# A nanobody on the surface of a nucleotidyltransferase

The surface this nanobody covered was a stretch of helix, the loop that followed it and the edge of a neighboring helix, all on a nucleotidyltransferase from Rhodospirillales. Every structure and binding outcome described here was computed, not measured.

Target sequence: MGRAQTLAEVIAILKEHEGFFRGKGITRLAVFGSIARGDARSDSDVDLVIDVDPEAKFSLLTLCGVQNGASDLLGREVDLVMRRSVKPGILPAIERDEADVFRA

Starting nanobody: QVQLVESGGGVVQPGRSLRLSCAASGFTSSSLSVGWYRQAPGKQRELVASIYIFIGGINYADSVKGRFTISRDNSKNTMYLQMNSLKPEDTAVYYCATRVIEGGRVEDYWGQGTQVTVSS

Residues are numbered sequentially along each chain, not by an antibody scheme. Each round altered the binding loops (CDR1, CDR2 or CDR3) of the running best and was compared with it.

## Around the target's Asp72

Round 1 put arginine in place of Ser33 and asparagine in place of Tyr52. The serine, in CDR1, had hydrogen-bonded to the target's Asp72, which the CDR2 tyrosine only grazed. Predicted binding went down sharply, and no reliable pose emerged. Arginine may have been too bulky despite its complementary charge, but either substitution could have been responsible.

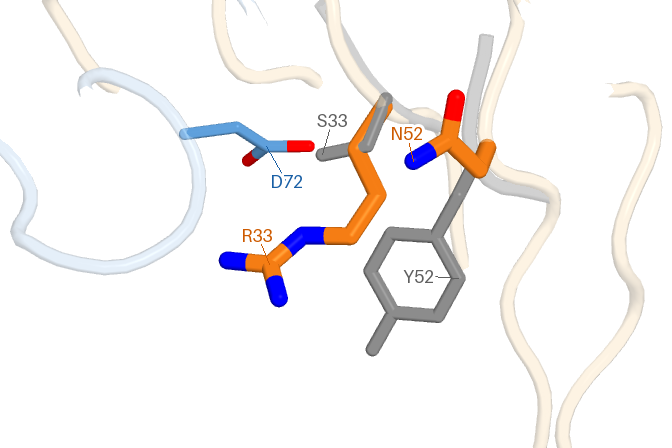
Arginine in place of Ser33 and asparagine in place of Tyr52, overlaid on the earlier pose near target Asp72, with old side chains gray, new ones orange and target residues blue. The close-ups each come from a single predicted structure, whose polar contacts are dashed; some don't hold up in repeat predictions, and the text doesn't count them.

Round 2 tried isoleucine in place of Val106, a CDR3 residue resting against the target's Gly75 and Arg76. The complex was predicted to form far less readily, with no settled geometry. Isoleucine adds just one carbon, suggesting a tight fit against this loop.

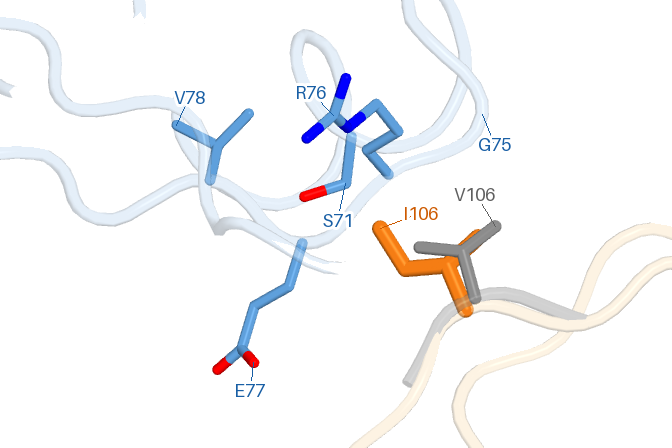
Isoleucine in place of Val106, overlaid on the earlier pose beside target Gly75 and Arg76.

## Beside the target's Asn68

Round 3 put histidine in place of Phe54, whose ring reached from CDR2 to the target's Gly65 and Asn68. The modelled binder badly underperformed the running best and could not be placed with confidence. Glycine leaves a helix's backbone exposed, and a smaller, more polar ring probably covered it less well.

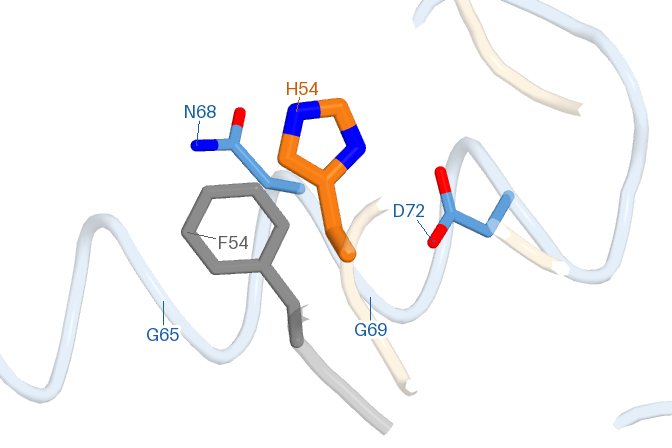
Histidine in place of Phe54, near target Gly65 and Asn68.

Round 4 introduced arginine in place of Ile101, in CDR3, where isoleucine had only brushed the target's Asn68 and Ser71. The prediction: likely a far better binder than the running best. Arginine hydrogen-bonded to Asn68 and lay against the target's Glu77, forming a salt bridge. Its length and positive charge apparently engaged partners that isoleucine could not. The substitution was carried forward.

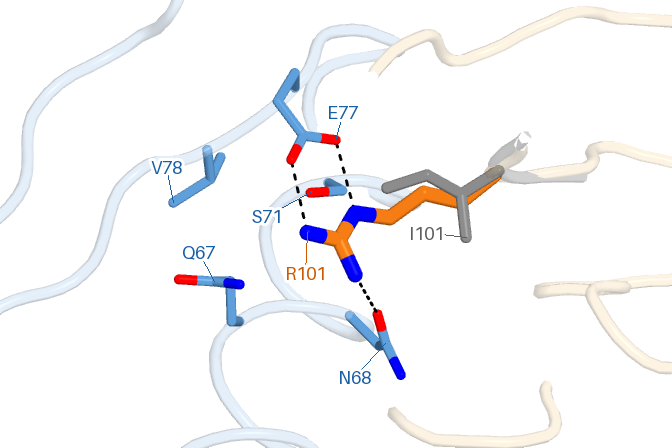
Arginine in place of Ile101, near target Asn68, Ser71 and Glu77.

## Across the helices and the adjoining loop

Round 5 put asparagine in place of Ile55, a CDR2 residue nestled against the target's Phe20, Gly69 and Leu73. With it introduced, binding was expected to weaken greatly, and the pose became uncertain. A polar amide was probably a poor partner for this greasy patch.

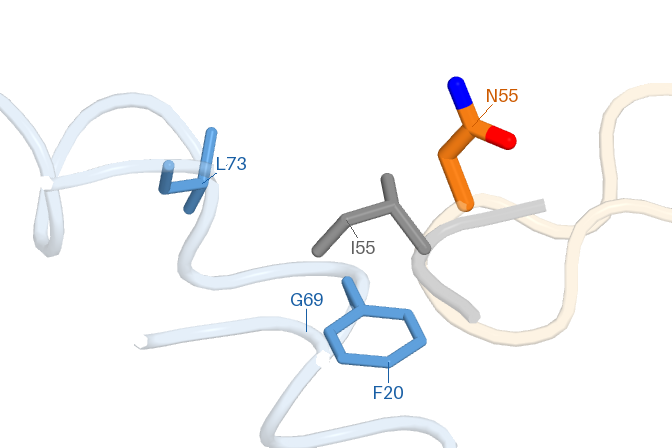
Asparagine in place of Ile55, near target Phe20, Gly69 and Leu73.

Round 6 combined tyrosine in place of Ser33 with glutamine in place of Val106. The serine had bonded to the target's Asp72, and the valine had touched its Gly75 and Arg76. Computed binding fell steeply, leaving no dependable pose. Both replacements are larger, so crowding at either site was plausible.

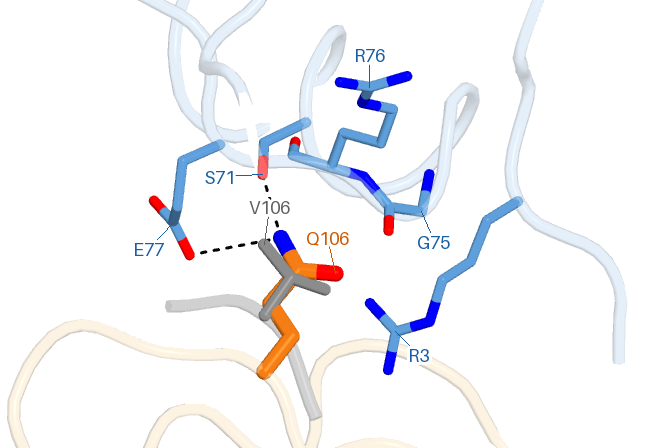
Glutamine in place of Val106, near target Gly75 and Arg76.

Round 7 tried threonine in place of Phe54, the ring over the target's Gly65 and Asn68. The modelled complex formed much less readily and had no clear arrangement. Threonine presumably could not supply the ring's broad, flat face.

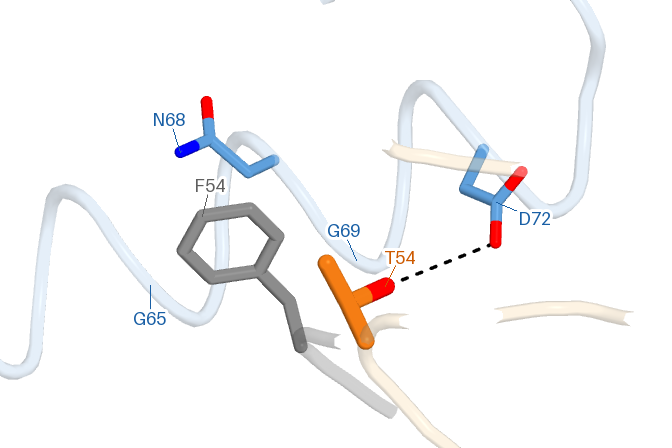
Threonine in place of Phe54, near target Gly65 and Asn68.

Round 8 paired isoleucine in place of Leu32 with lysine in place of Arg101. The CDR1 leucine had lain across the target's Asn68, Ser71 and Asp72, while the arginine engaged Asn68 and Glu77. This binder was predicted to fall far short of the running best, and its placement was unresolved. Isoleucine's branching near the backbone or lysine's shorter reach might have mattered, but this round could not separate them.

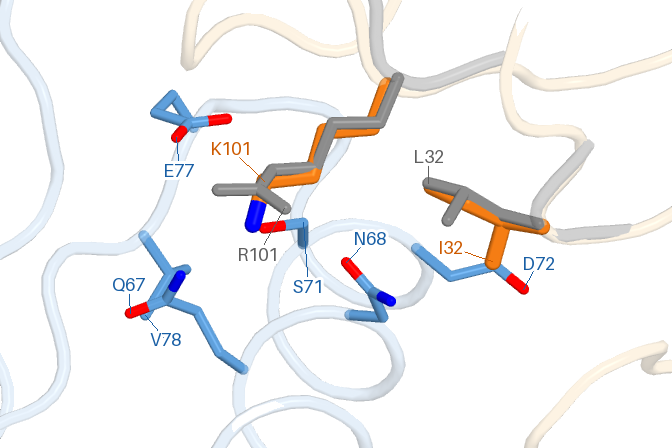
Isoleucine in place of Leu32 and lysine in place of Arg101, overlaid on the earlier pose near target Asn68, Asp72 and Glu77.

Round 9 put glutamine in place of Arg99. This CDR3 arginine had touched the target's Asp72 and Gly75 and hydrogen-bonded to the Asp72 backbone. The computed verdict: likely a much poorer binder, with no trustworthy pose. Shorter and uncharged, glutamine may have lost both the backbone bond and the attraction to the aspartate.

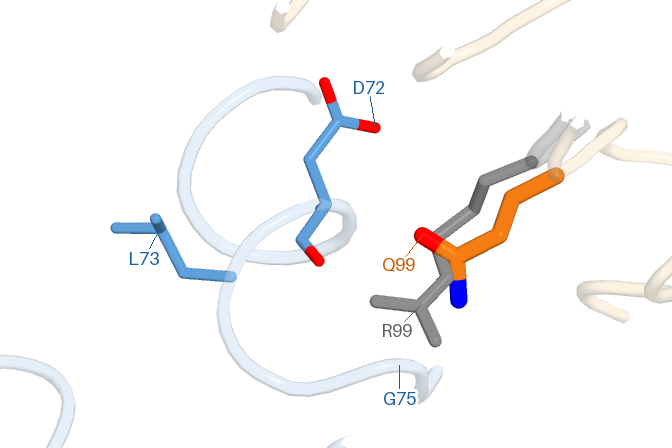
Glutamine in place of Arg99, near target Asp72, Leu73 and Gly75.

Round 10 brought arginine in place of Leu32 and alanine in place of Gly104. The leucine had covered the target's Asn68, Ser71 and Asp72, and the CDR3 glycine had scarcely reached its Glu77. With both introduced, binding was expected to weaken severely. No convincing complex emerged, perhaps because arginine fitted poorly or because alanine restricted the loop's shape.

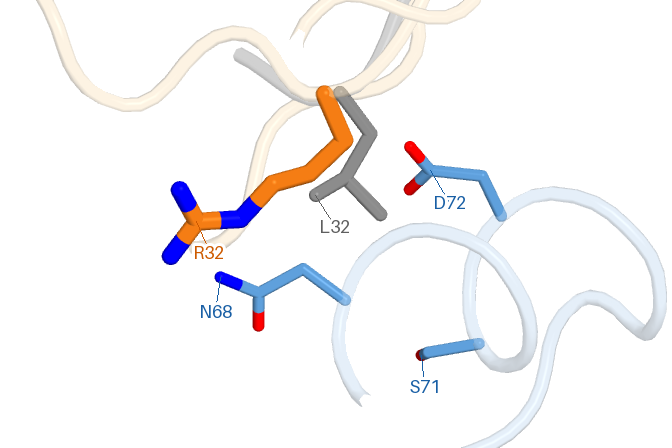
Arginine in place of Leu32, near target Asn68, Ser71 and Asp72.

Round 11 tested threonine in place of Ile55, the binder's contact with the target's Phe20, Gly69 and Leu73. Predicted binding dropped a long way, and the pose was again in doubt. Threonine branches like isoleucine but is smaller and carries a hydroxyl, so nonpolar bulk seemed to matter.

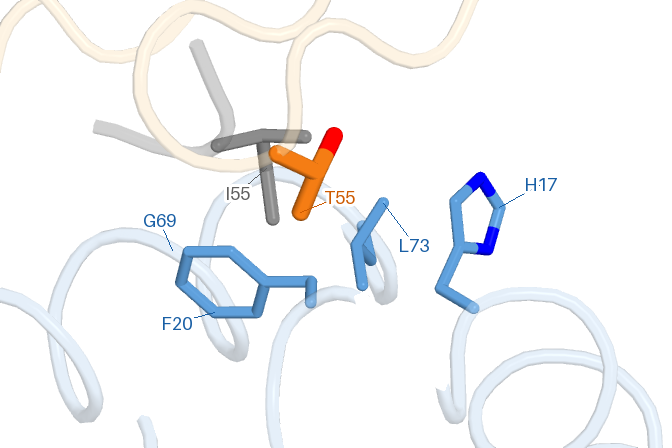
Threonine in place of Ile55, near target Phe20, Gly69 and Leu73.

## The CDR2 and CDR3 contacts

Round 12 joined threonine in place of Phe54 with tyrosine in place of Val106. The old residues had met the target at Gly65 and Asn68, and at Gly75 and Arg76, respectively. The complex was computed to form far less readily, without a well-defined pose. Threonine alone had already cost heavily, so the tyrosine's own effect stayed unknown.

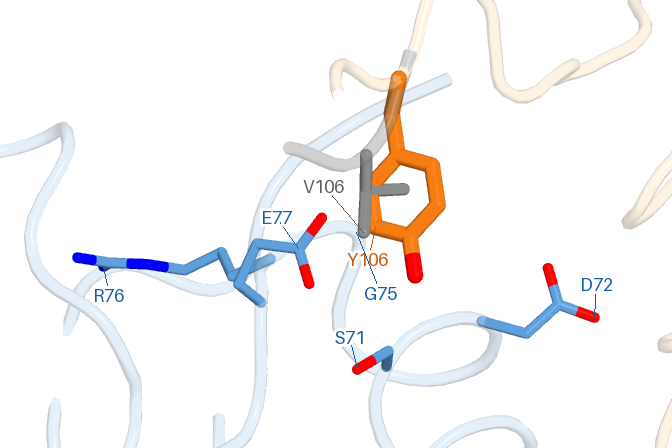
Tyrosine in place of Val106, near target Gly75 and Arg76.

Round 13 put arginine in place of Tyr52 and arginine in place of Gly103. The tyrosine had skimmed the target's Asp72, and the CDR3 glycine had no consistent contact. The binder was predicted to outperform the running best, and both substitutions were kept.

Arg52 hydrogen-bonded to the target's His17 and leaned on its Leu73, while Arg103 found no steady partner. Elsewhere, the binder's framework Tyr37 and its Arg99 gained contact with the target's Met1, and Arg99 bonded to the backbone of target Gly2. Arg52's reach toward the neighboring helix offered a plausible explanation, though neither substitution was tested alone.

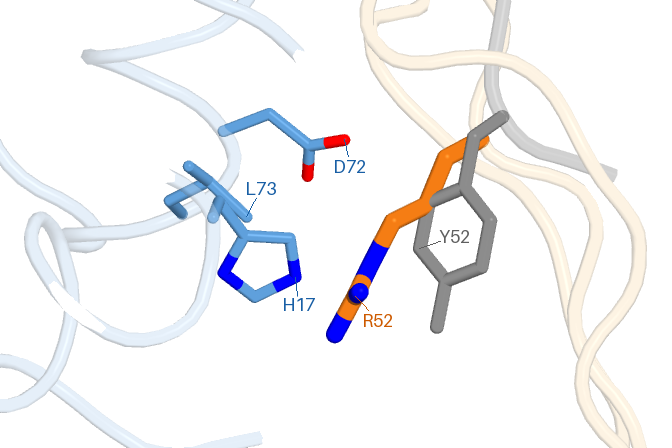
Arginine in place of Tyr52, near target His17, Asp72 and Leu73.

Round 14 repeated threonine in place of Phe54 on this new background, where the ring still covered the target's Gly65 and Asn68. The prediction: likely a far poorer binder than the running best. The pose shifted, and threonine met the target at Asn68 and Gly69. Losing the Gly65 contact fitted the idea that this spot needed a broad side chain.

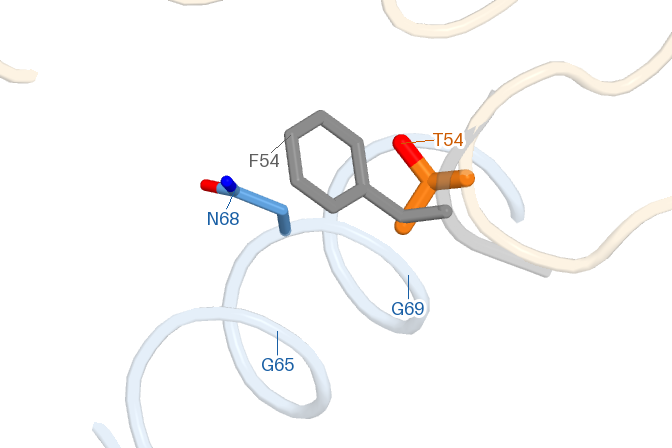
Threonine in place of Phe54, near target Gly65, Asn68 and Gly69.

Round 15 changed CDR3 with asparagine in place of Arg105 and phenylalanine in place of Asp108. The arginine had lightly touched the target's Asp43 and Glu77, while the aspartate had contacted its Met1 and formed a salt bridge with its Arg3. With these introduced, binding was expected to weaken drastically, and no firm pose remained. Phenylalanine cannot make that salt bridge, a possible cause, though removing a positive charge near acidic residues may also have hurt.

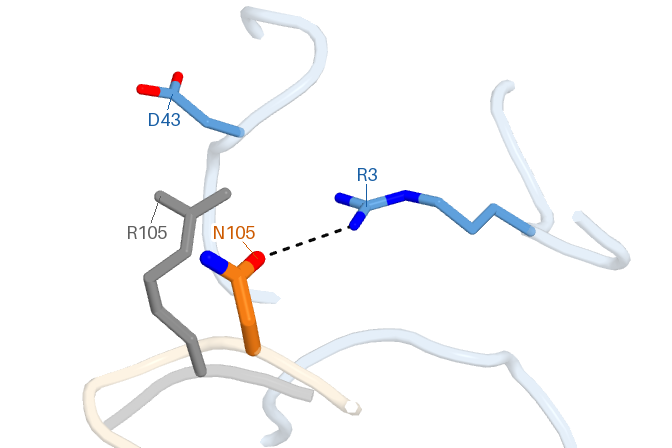
Asparagine in place of Arg105, near target Arg3 and Asp43.

## Along the helical face

Round 16 put serine in place of Leu32, which had spanned the target's Asn68, Ser71 and Asp72. Modelled binding went down sharply, and the binder had no secure position. Although those target residues are polar, leucine's bulk apparently served them better than a small hydroxyl-bearing side chain.

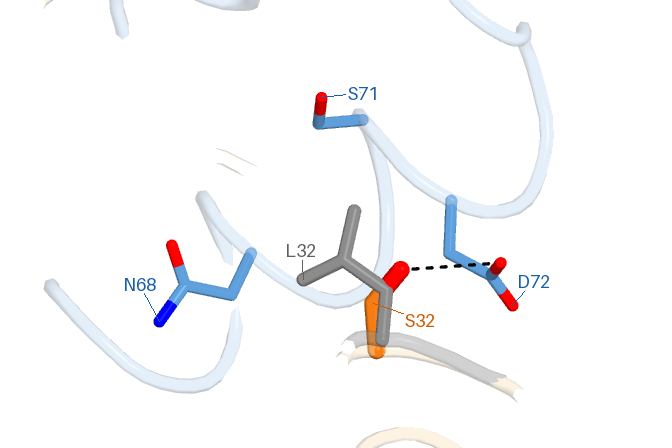
Serine in place of Leu32, near target Asn68, Ser71 and Asp72.

Round 17 combined threonine in place of Arg52 with glutamine in place of Val106. The arginine had engaged the target's His17 and Leu73. The valine had rested on its Gly75 and Arg76 and made a backbone hydrogen bond to its Arg3. The predicted complex formed much less readily, with its geometry unresolved. Lost reach at the first site or crowding at the second could have explained it.

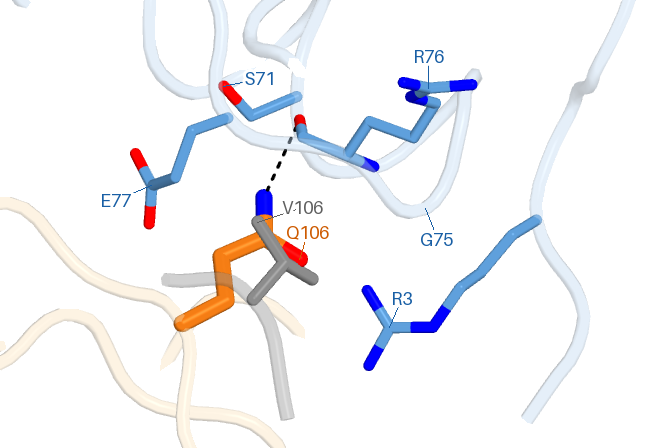
Glutamine in place of Val106, near target Arg3, Gly75 and Arg76.

Round 18 tried serine in place of Ile55, which had sat against the target's Phe20, Gly69 and Leu73. The modelled binder lagged far behind the running best and lacked a credible pose. Like asparagine and threonine, serine probably left the hydrophobic patch poorly covered.

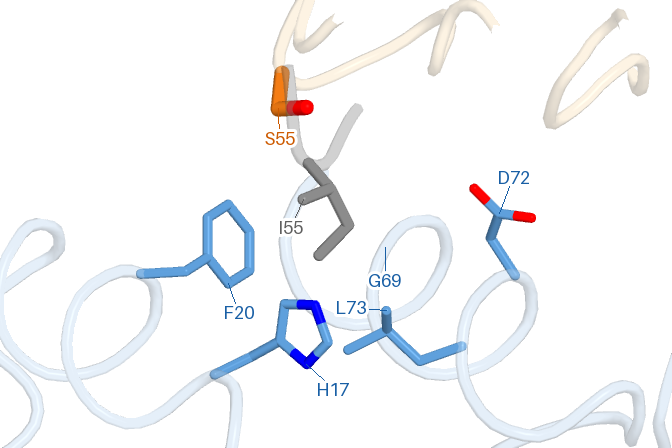
Serine in place of Ile55, overlaid on the earlier pose near target Phe20, Gly69 and Leu73.

Round 19 put lysine in place of Arg101, the partner of the target's Asn68 and Glu77. The computed verdict: likely on par with the running best, which kept its arginine. Lysine preserved the hydrogen bond, the packing and the salt bridge, so either long, positive side chain seemed sufficient. That cast suspicion on isoleucine in place of Leu32 in round 8, although the background had since changed.

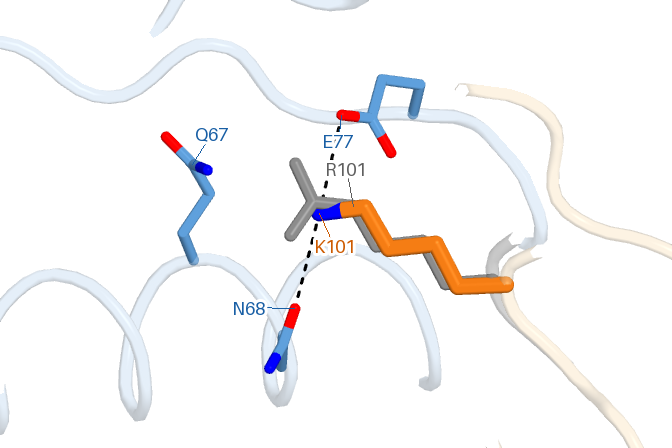
Lysine in place of Arg101, near target Gln67, Asn68 and Glu77.

## The whole interface

The best design came from round 13 and carried arginine in place of each of Tyr52, Ile101 and Gly103. It was predicted to bind far better than the start, with a confidently modelled interface.

Final nanobody: QVQLVESGGGVVQPGRSLRLSCAASGFTSSSLSVGWYRQAPGKQRELVASIRIFIGGINYADSVKGRFTISRDNSKNTMYLQMNSLKPEDTAVYYCATRVRERGRVEDYWGQGTQVTVSS

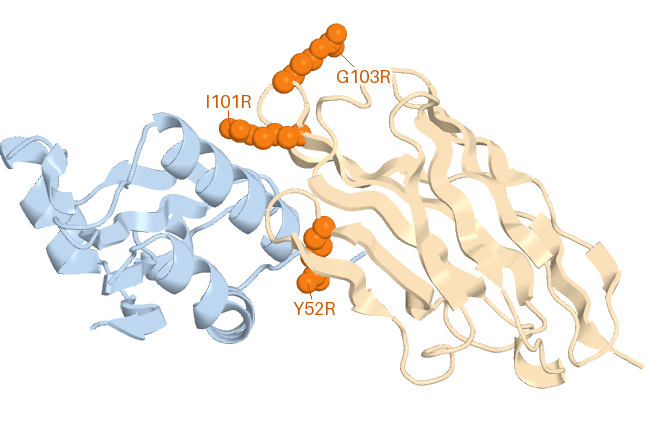
The final complex, with the target pale blue, the binder pale orange and side chains that differ from the start as orange spheres.

The predictions favored closely fitted nonpolar side chains on the binder: Leu32 along the helix, Phe54 over target Gly65, Ile55 against target Phe20 and Leu73, and a compact Val106 on the adjoining loop.

Around these, they favored polar partners with the reach to meet the target. Binder position 101 suited arginine or lysine for target Asn68 and Glu77, while the binder's Arg99 and Ser33 held target Asp72. The binder's Arg52 met target His17, and its Asp108 paired with target Arg3, although binder positions 33, 52 and 108 were only ever changed alongside another.

What the predictions disfavored in the binder was a smaller, more polar residue at position 32, 54 or 55, a shorter neutral one at 99, and even slightly more bulk at 106.